Interviewer: What is the target, and where does the binder sit?

Designer: It is the gamma subunit of a bacterial 2-oxoacid:ferredoxin oxidoreductase. The site combines a beta strand with neighbouring helices and loops, and the design is a 72-residue minibinder. All structures and outcomes here come from computer prediction, not from measurement.

Interviewer: The target sequence is: MQERIIFAGFGGQGILFMGKLLCFAMMNKGLHVTYIPSYGAEMRGGTANCHVIVSDTPIASPLVTRATMSVVMNQPSYEKFKTRLEDGAYFFVNSSLVRTTEPPENVNILQVPATEKAHELGDVRLANMIMFGVINTAKKFMDTDYLFSQLPEFLGKKKLKFLDANKKAILEGERYAKDVLGIV

The starting binder is: DLEKMFAGMTPEQVIELLKKLKKKFPGSEVGVQRDGKTGRIIVIFRKNDEVKMVVRLPESLAKLSLAEILNL

Backbone model:
Amino acid sequence: MQERIIFAGFGGQGILFMGKLLCFAMMNKGLHVTYIPSYGAEMRGGTANCHVIVSDTPIASPLVTRATMSVVMNQPSYEKFKTRLEDGAYFFVNSSLVRTTEPPENVNILQVPATEKAHELGDVRLANMIMFGVINTAKKFMDTDYLFSQLPEFLGKKKLKFLDANKKAILEGERYAKDVLGIV
Amino acid sequence: DLEKMFAGMTPEQVIELLKKLKKKFPGSEVGVQRDGKTGRIIVIFRKNDEVKMVVRLPESLAKLSLAEILNL
């Protein structure tokens, strides 16, 4: 198993947090991981992204040229990364902020109203964890109980007060994936 | 060169050096690769979609907190 992943959005949407969490949890399961963050050239309003590889075999190249899946949280990231997917890839889009104009062919596009659902939970900053719940359910990276076991150490003492909110958002994403996207 | 320097350093010294390297190269992305079986860490400096430097950390540092490295 190898997933080559691009997470992208605005710098404040917790894109890097998503990539770091996945790498942290999967490495602790004994997989090989690569994490490379990237920021756009603009000072503000530019995209932030990270390239993540998780693999049960050694990773030959740390760069993601054509992703096996991508997660885009805003329109500029959608436009930039829609051409960087391999055939059969999964393309998760935050449909609250992204219109899928001129969609790529031969990919599985999954629309997730992550920002709207985060707002319904009381905090739009939870959109990244709603999306994380969706991708984990869709790609079956790890059991939910295992994911939750990783959160306390990943958050650390300073952010432990956000544990329950992050869990709630992840569970909402899992429910959306199962009930709306029909993922079993 | 950097690999020889790391061989004699404590984990705290390595983290501080990596932070200094990141600051000296503004606009650079600092990534990590970690072997899931050995825990061995490779630090990757990237700029403009090109790998500029790869630093292989000694096995003695394989137990560094991934959270600390990811937050450089």

Each variant is compared with the parent, the best design so far. What does Arg34→Leu + Gly36→Asn do?

Designer: Binder Arg34, on the first strand, lies against target Met27 and pairs its backbone with target Val33. In the following loop, Gly36 hydrogen-bonds through its backbone to target His32. The variant is predicted to bind worse. It has no reliable placement on the target, so neither swap can be singled out.

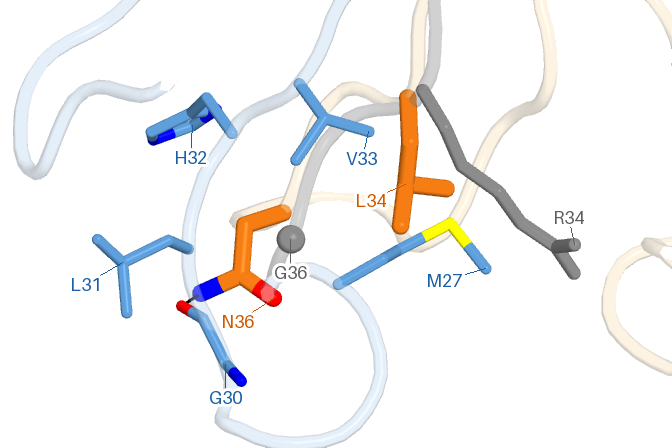
Arg34→Leu + Gly36→Asn near target Met27, His32 and Val33, with old side chains gray, new ones orange and target residues blue. Throughout, dashed lines are the polar contacts of just the one model drawn; the discussion ignores those that don't recur across predictions.

Interviewer: What about Gln33→Glu?

Designer: Binder Gln33, on the first strand, touches target Thr34 and hydrogen-bonds to it. The swap is expected to reduce affinity greatly, and the binding geometry becomes uncertain. The shape hardly changes, so the likely cost is the negative charge or the lost hydrogen-bond donor.

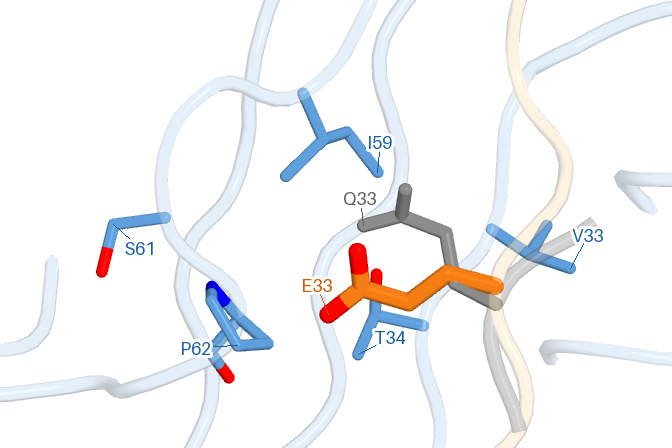
Gln33→Glu, overlaid on the parent's pose, near target Thr34 and Ile59.

Interviewer: And Asn71→Tyr?

Designer: Asn71, in the binder's third helix, hydrogen-bonds to target Lys20. This variant ranks lower, with no dependable pose. A bulky ring may be unable to reproduce the small amide's bond.

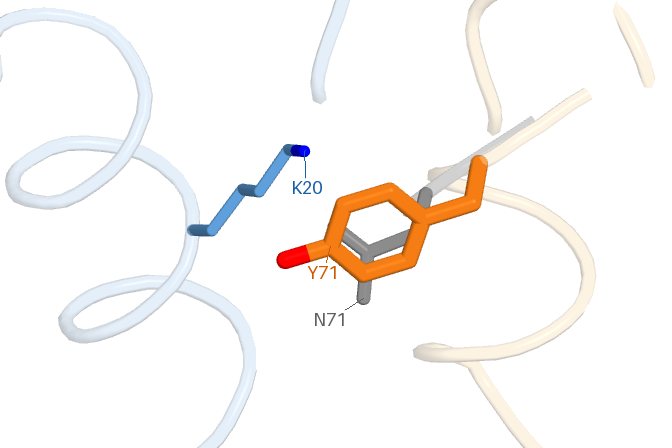
Asn71→Tyr beside target Lys20.

Interviewer: What happens with Glu29→Leu + Asn71→Tyr?

Designer: Binder Glu29, on the first strand, rests against target Pro37 and Ser38, while Asn71 bonds to target Lys20. The variant ranks far lower, and its contacts are unresolved. It falls further than the tyrosine alone, suggesting that losing the polar group at binder position 29 adds a cost.

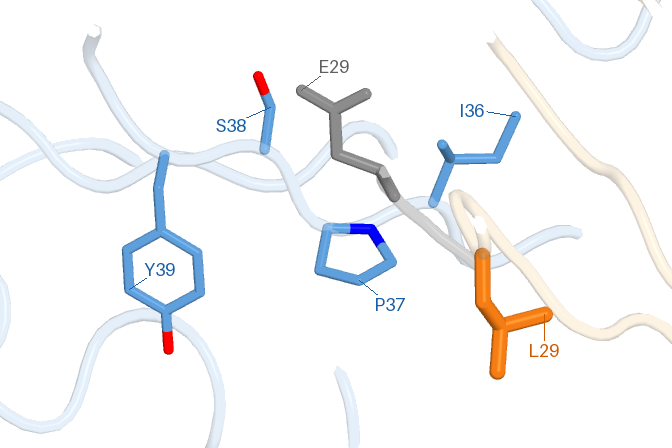
Glu29→Leu, overlaid on the parent's pose, near target Pro37, Ser38 and Tyr39.

Interviewer: How does Gly31→Ala + Gln33→Arg fare?

Designer: On the binder's first strand, Gly31 only grazes target Tyr35, Ile36 and Pro37, and Gln33 bonds to target Thr34. The pair is predicted to bind much more weakly. No clear arrangement emerges. An added methyl might crowd the strands, or arginine might fit poorly beside the threonine.

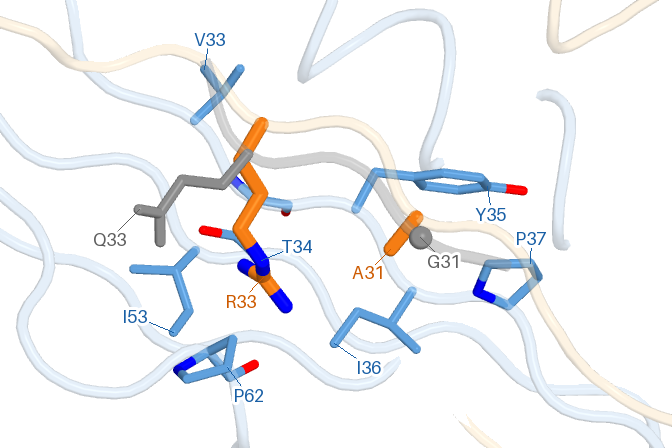
Gly31→Ala + Gln33→Arg, overlaid on the parent's pose, along target Thr34 to Pro37.

Interviewer: And Val32→Ala + Lys37→Arg?

Designer: Binder Val32 pairs backbone to backbone with target Tyr35, whereas the loop residue Lys37 has no lasting target contact. The modelled interface deteriorates sharply, leaving no trustworthy pose. Alanine favors strands less than valine does, which could loosen the pairing, though the swaps aren't separated.

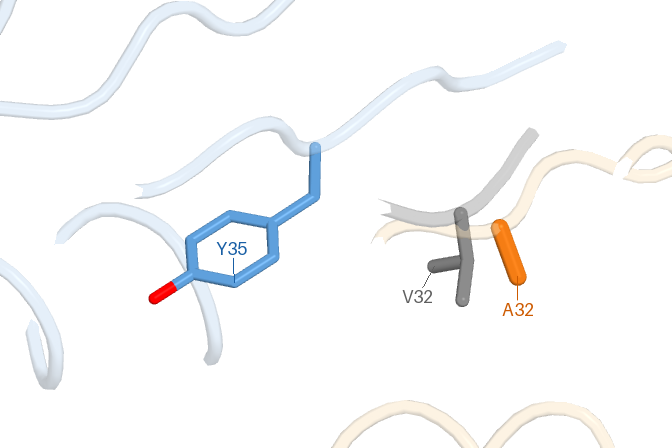
Val32→Ala beside target Tyr35.

Interviewer: What about Ile44→Glu + Leu72→Gln?

Designer: Ile44, on the binder's second strand, nestles against target Ile36 and Pro62; the binder's terminal Leu72 makes no consistent contact. This variant is predicted to bind far worse and cannot be placed reliably. Putting a charge against nonpolar residues is a plausible cause, but the terminal swap may contribute.

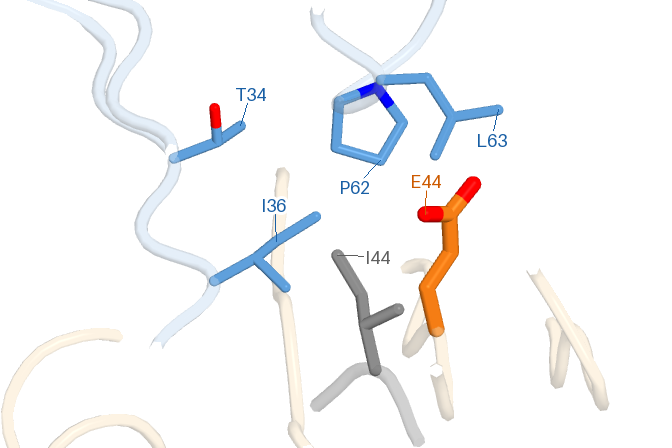
Ile44→Glu near target Ile36, Pro62 and Leu63.

Interviewer: What comes of Val32→Tyr + Gln33→Trp?

Designer: In the parent, these strand neighbours bond to target Tyr35 and Thr34, respectively. The variant ranks lower, and its docking is unclear. Aromatic residues generally suit strands, so the trouble may be the bulk of one or both rings.

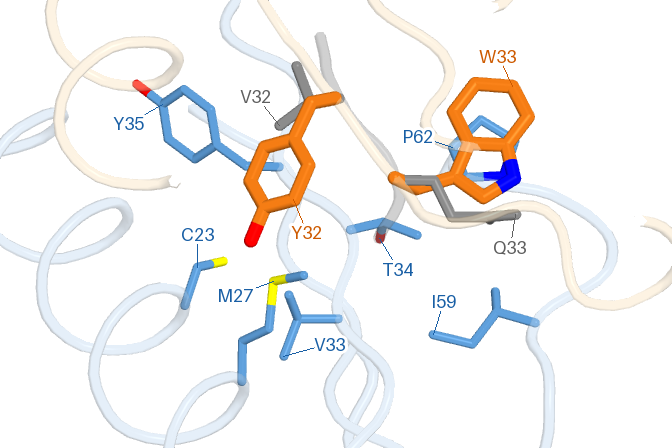
Val32→Tyr + Gln33→Trp near target Met27, Thr34 and Tyr35.

Interviewer: And Gly31→Leu + Leu66→Thr?

Designer: Binder Gly31 skims the target strand, while Leu66, in the third helix, leans on target Phe24 and Met27. The pair is expected to reduce affinity substantially. Without a settled pose, I can only infer crowding where the glycine was, poorer hydrophobic cover from threonine, or both.

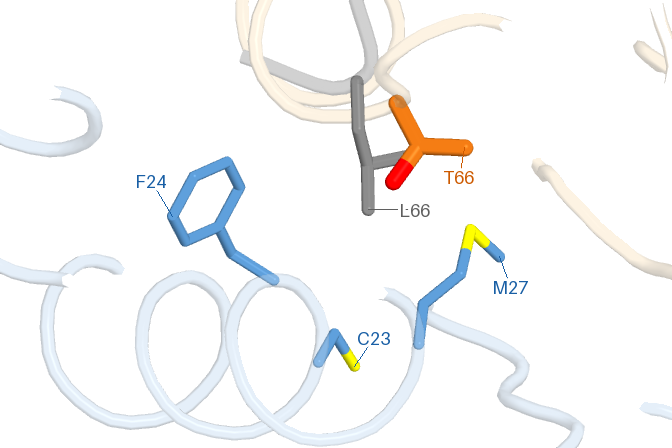
Leu66→Thr near target Cys23, Phe24 and Met27.

Interviewer: How about Glu29→Trp + Asp49→Thr?

Designer: Binder Glu29 meets target Pro37 and Ser38, and Asp49, in a binder loop, just brushes target Leu63. The variant ranks far lower, with its position undetermined. Like leucine, tryptophan at 29 removes a carboxylate that may suit this spot, although the loop swap could also matter.

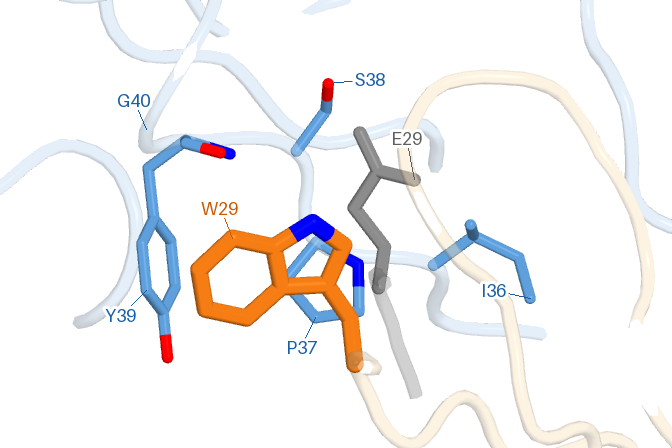
Glu29→Trp near target Pro37, Ser38 and Tyr39.

Interviewer: What does Glu29→Asp do?

Designer: The binder's glutamate again starts against target Pro37 and Ser38. This variant is predicted to bind more tightly and becomes the parent. Asp29 keeps those contacts and adds hydrogen bonds to target Ser38 and the backbone of target Tyr39. Elsewhere, binder Arg46 gains a hydrogen bond to target His51, and binder Asp49 a salt bridge with target Arg84. Being one carbon shorter probably puts the carboxylate where the target's donors can reach it.

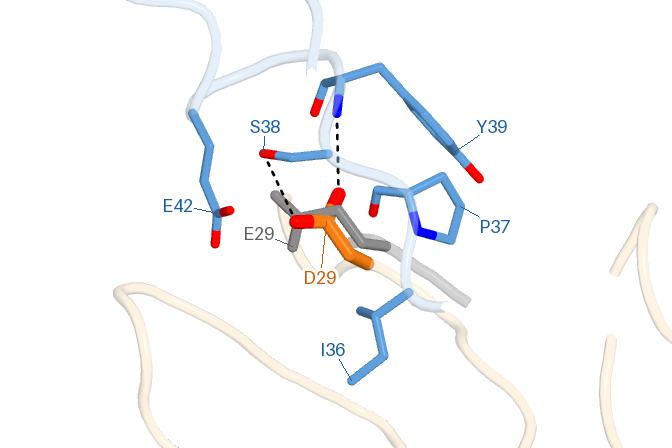
Glu29→Asp near target Pro37, Ser38 and Tyr39.

Interviewer: And Arg34→Tyr?

Designer: Binder Arg34 contacts target Met27 and shares backbone hydrogen bonding with target Val33. The swap is expected to enhance affinity greatly, so it is carried forward with Asp29. Tyrosine preserves both interactions. In the binder's third helix, Ala67 now reaches target Phe24, and Leu70 reaches target Cys23 and Phe24. Meanwhile, binder Gln33 and Arg46 lose their hydrogen bonds to target Thr34 and His51, and binder Ile44 leaves target Pro62.

An uncharged ring may suit the methionine and help the helix settle. Hydrophobicity alone may not suffice, since the leucine variant ranks lower, though it also carries Gly36→Asn.

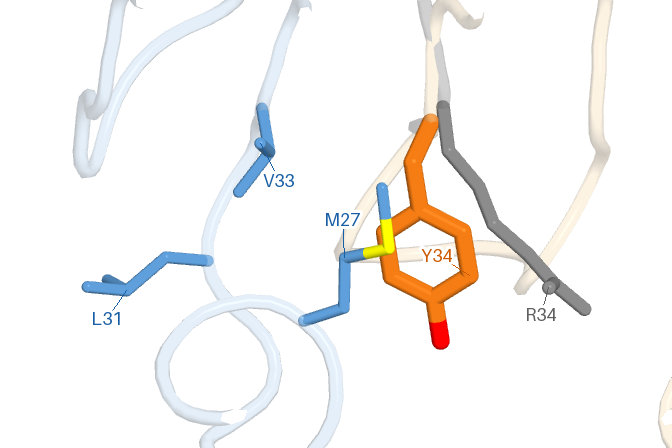
Arg34→Tyr near target Met27, Leu31 and Val33.

Interviewer: What about Leu21→Ile + Gln33→Val?

Designer: Leu21, in the binder's second helix, has no stable target contact, and binder Gln33 now touches target Thr34 without a hydrogen bond. The modelled interface improves, and both swaps join the parent. The new valine still touches the threonine and Ile21 stays off the interface, so contacts don't explain the gain. Compact, uncharged valine may steady the strand in a way glutamate, arginine and tryptophan don't, but neither swap can take sole credit.

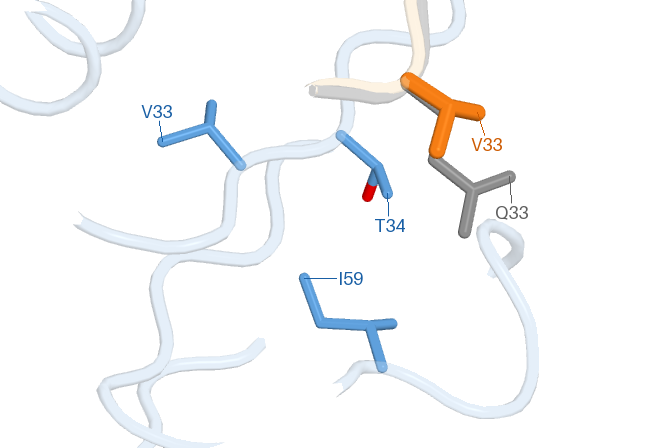
Binder Gln33→Val near target Val33, Thr34 and Ile59.

Interviewer: How does Leu70→Val fare?

Designer: Binder Leu70 sits among target Cys23, Phe24, Met27 and Tyr35, with its backbone bonded to target Lys20. The variant is predicted to bind more weakly, so leucine stays. Val70 touches only target Lys20 and Met27, and both its backbone bond and binder Asn71's bond to that lysine are gone. New contacts from binder Asp49 to target Tyr39 and binder Ala67 to target Glu153 apparently don't compensate. Valine is probably too short for the patch, and it is less comfortable in a helix.

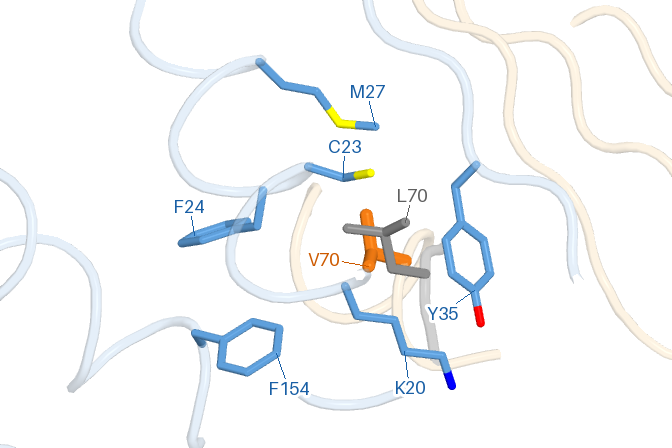
Leu70→Val near target Lys20, Cys23, Phe24, Met27 and Tyr35.

Interviewer: And Leu61→Lys?

Designer: Leu61 lies in a binder loop without persistent target contact. Predicted binding is about the same, and the parent is retained. Lysine doesn't engage the target either, which probably explains the indifference.

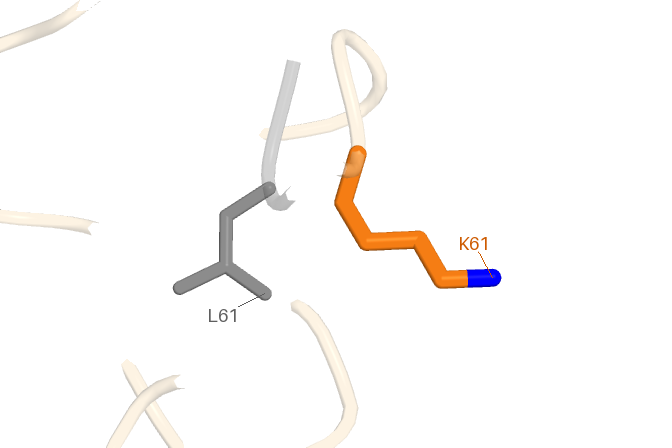
Leu61→Lys, with no target residue close enough to be drawn.

Interviewer: Which design comes out best overall?

Designer: The one carrying Leu21→Ile + Glu29→Asp + Gln33→Val + Arg34→Tyr. It is predicted to bind far better than the start, with a confidently modelled interface.

Its sequence is: DLEKMFAGMTPEQVIELLKKIKKKFPGSDVGVVYDGKTGRIIVIFRKNDEVKMVVRLPESLAKLSLAEILNL

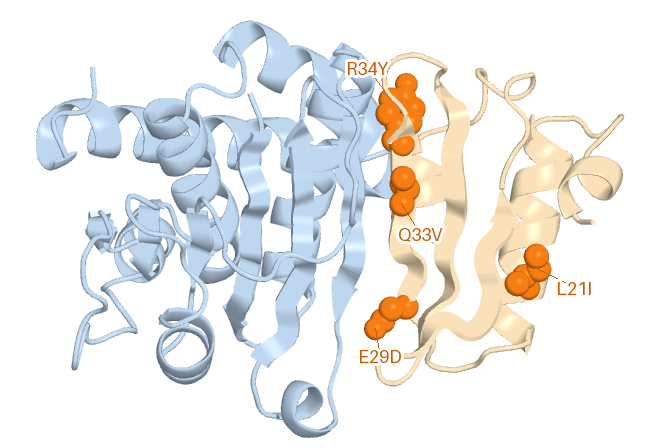
The final complex, with the target pale blue, the binder pale orange and side chains that differ from the start as orange spheres.

Interviewer: So what does this target want from a binder?

Designer: The predictions favor a strand paired with the target's own, binder positions 32 and 34 bonding to the backbones of target Tyr35 and Val33. Along that binder strand, they favor a short carboxylate at 29, reaching the backbone of target Tyr39, and tyrosine at 34, against target Met27. Valines at binder positions 32 and 33 look suitable, though that rests on paired swaps. In the third helix, they favor a full-length leucine at 70 on the hydrophobic patch around target Phe24 and Met27, and asparagine at 71 bonding to target Lys20.

Single swaps argue against glutamate at binder position 33, valine at 70 and tyrosine at 71. More tentatively, paired swaps argue against large hydrophobic residues at 29, replacing Gly31 or Gly36, and making Ile44 or Leu66 polar.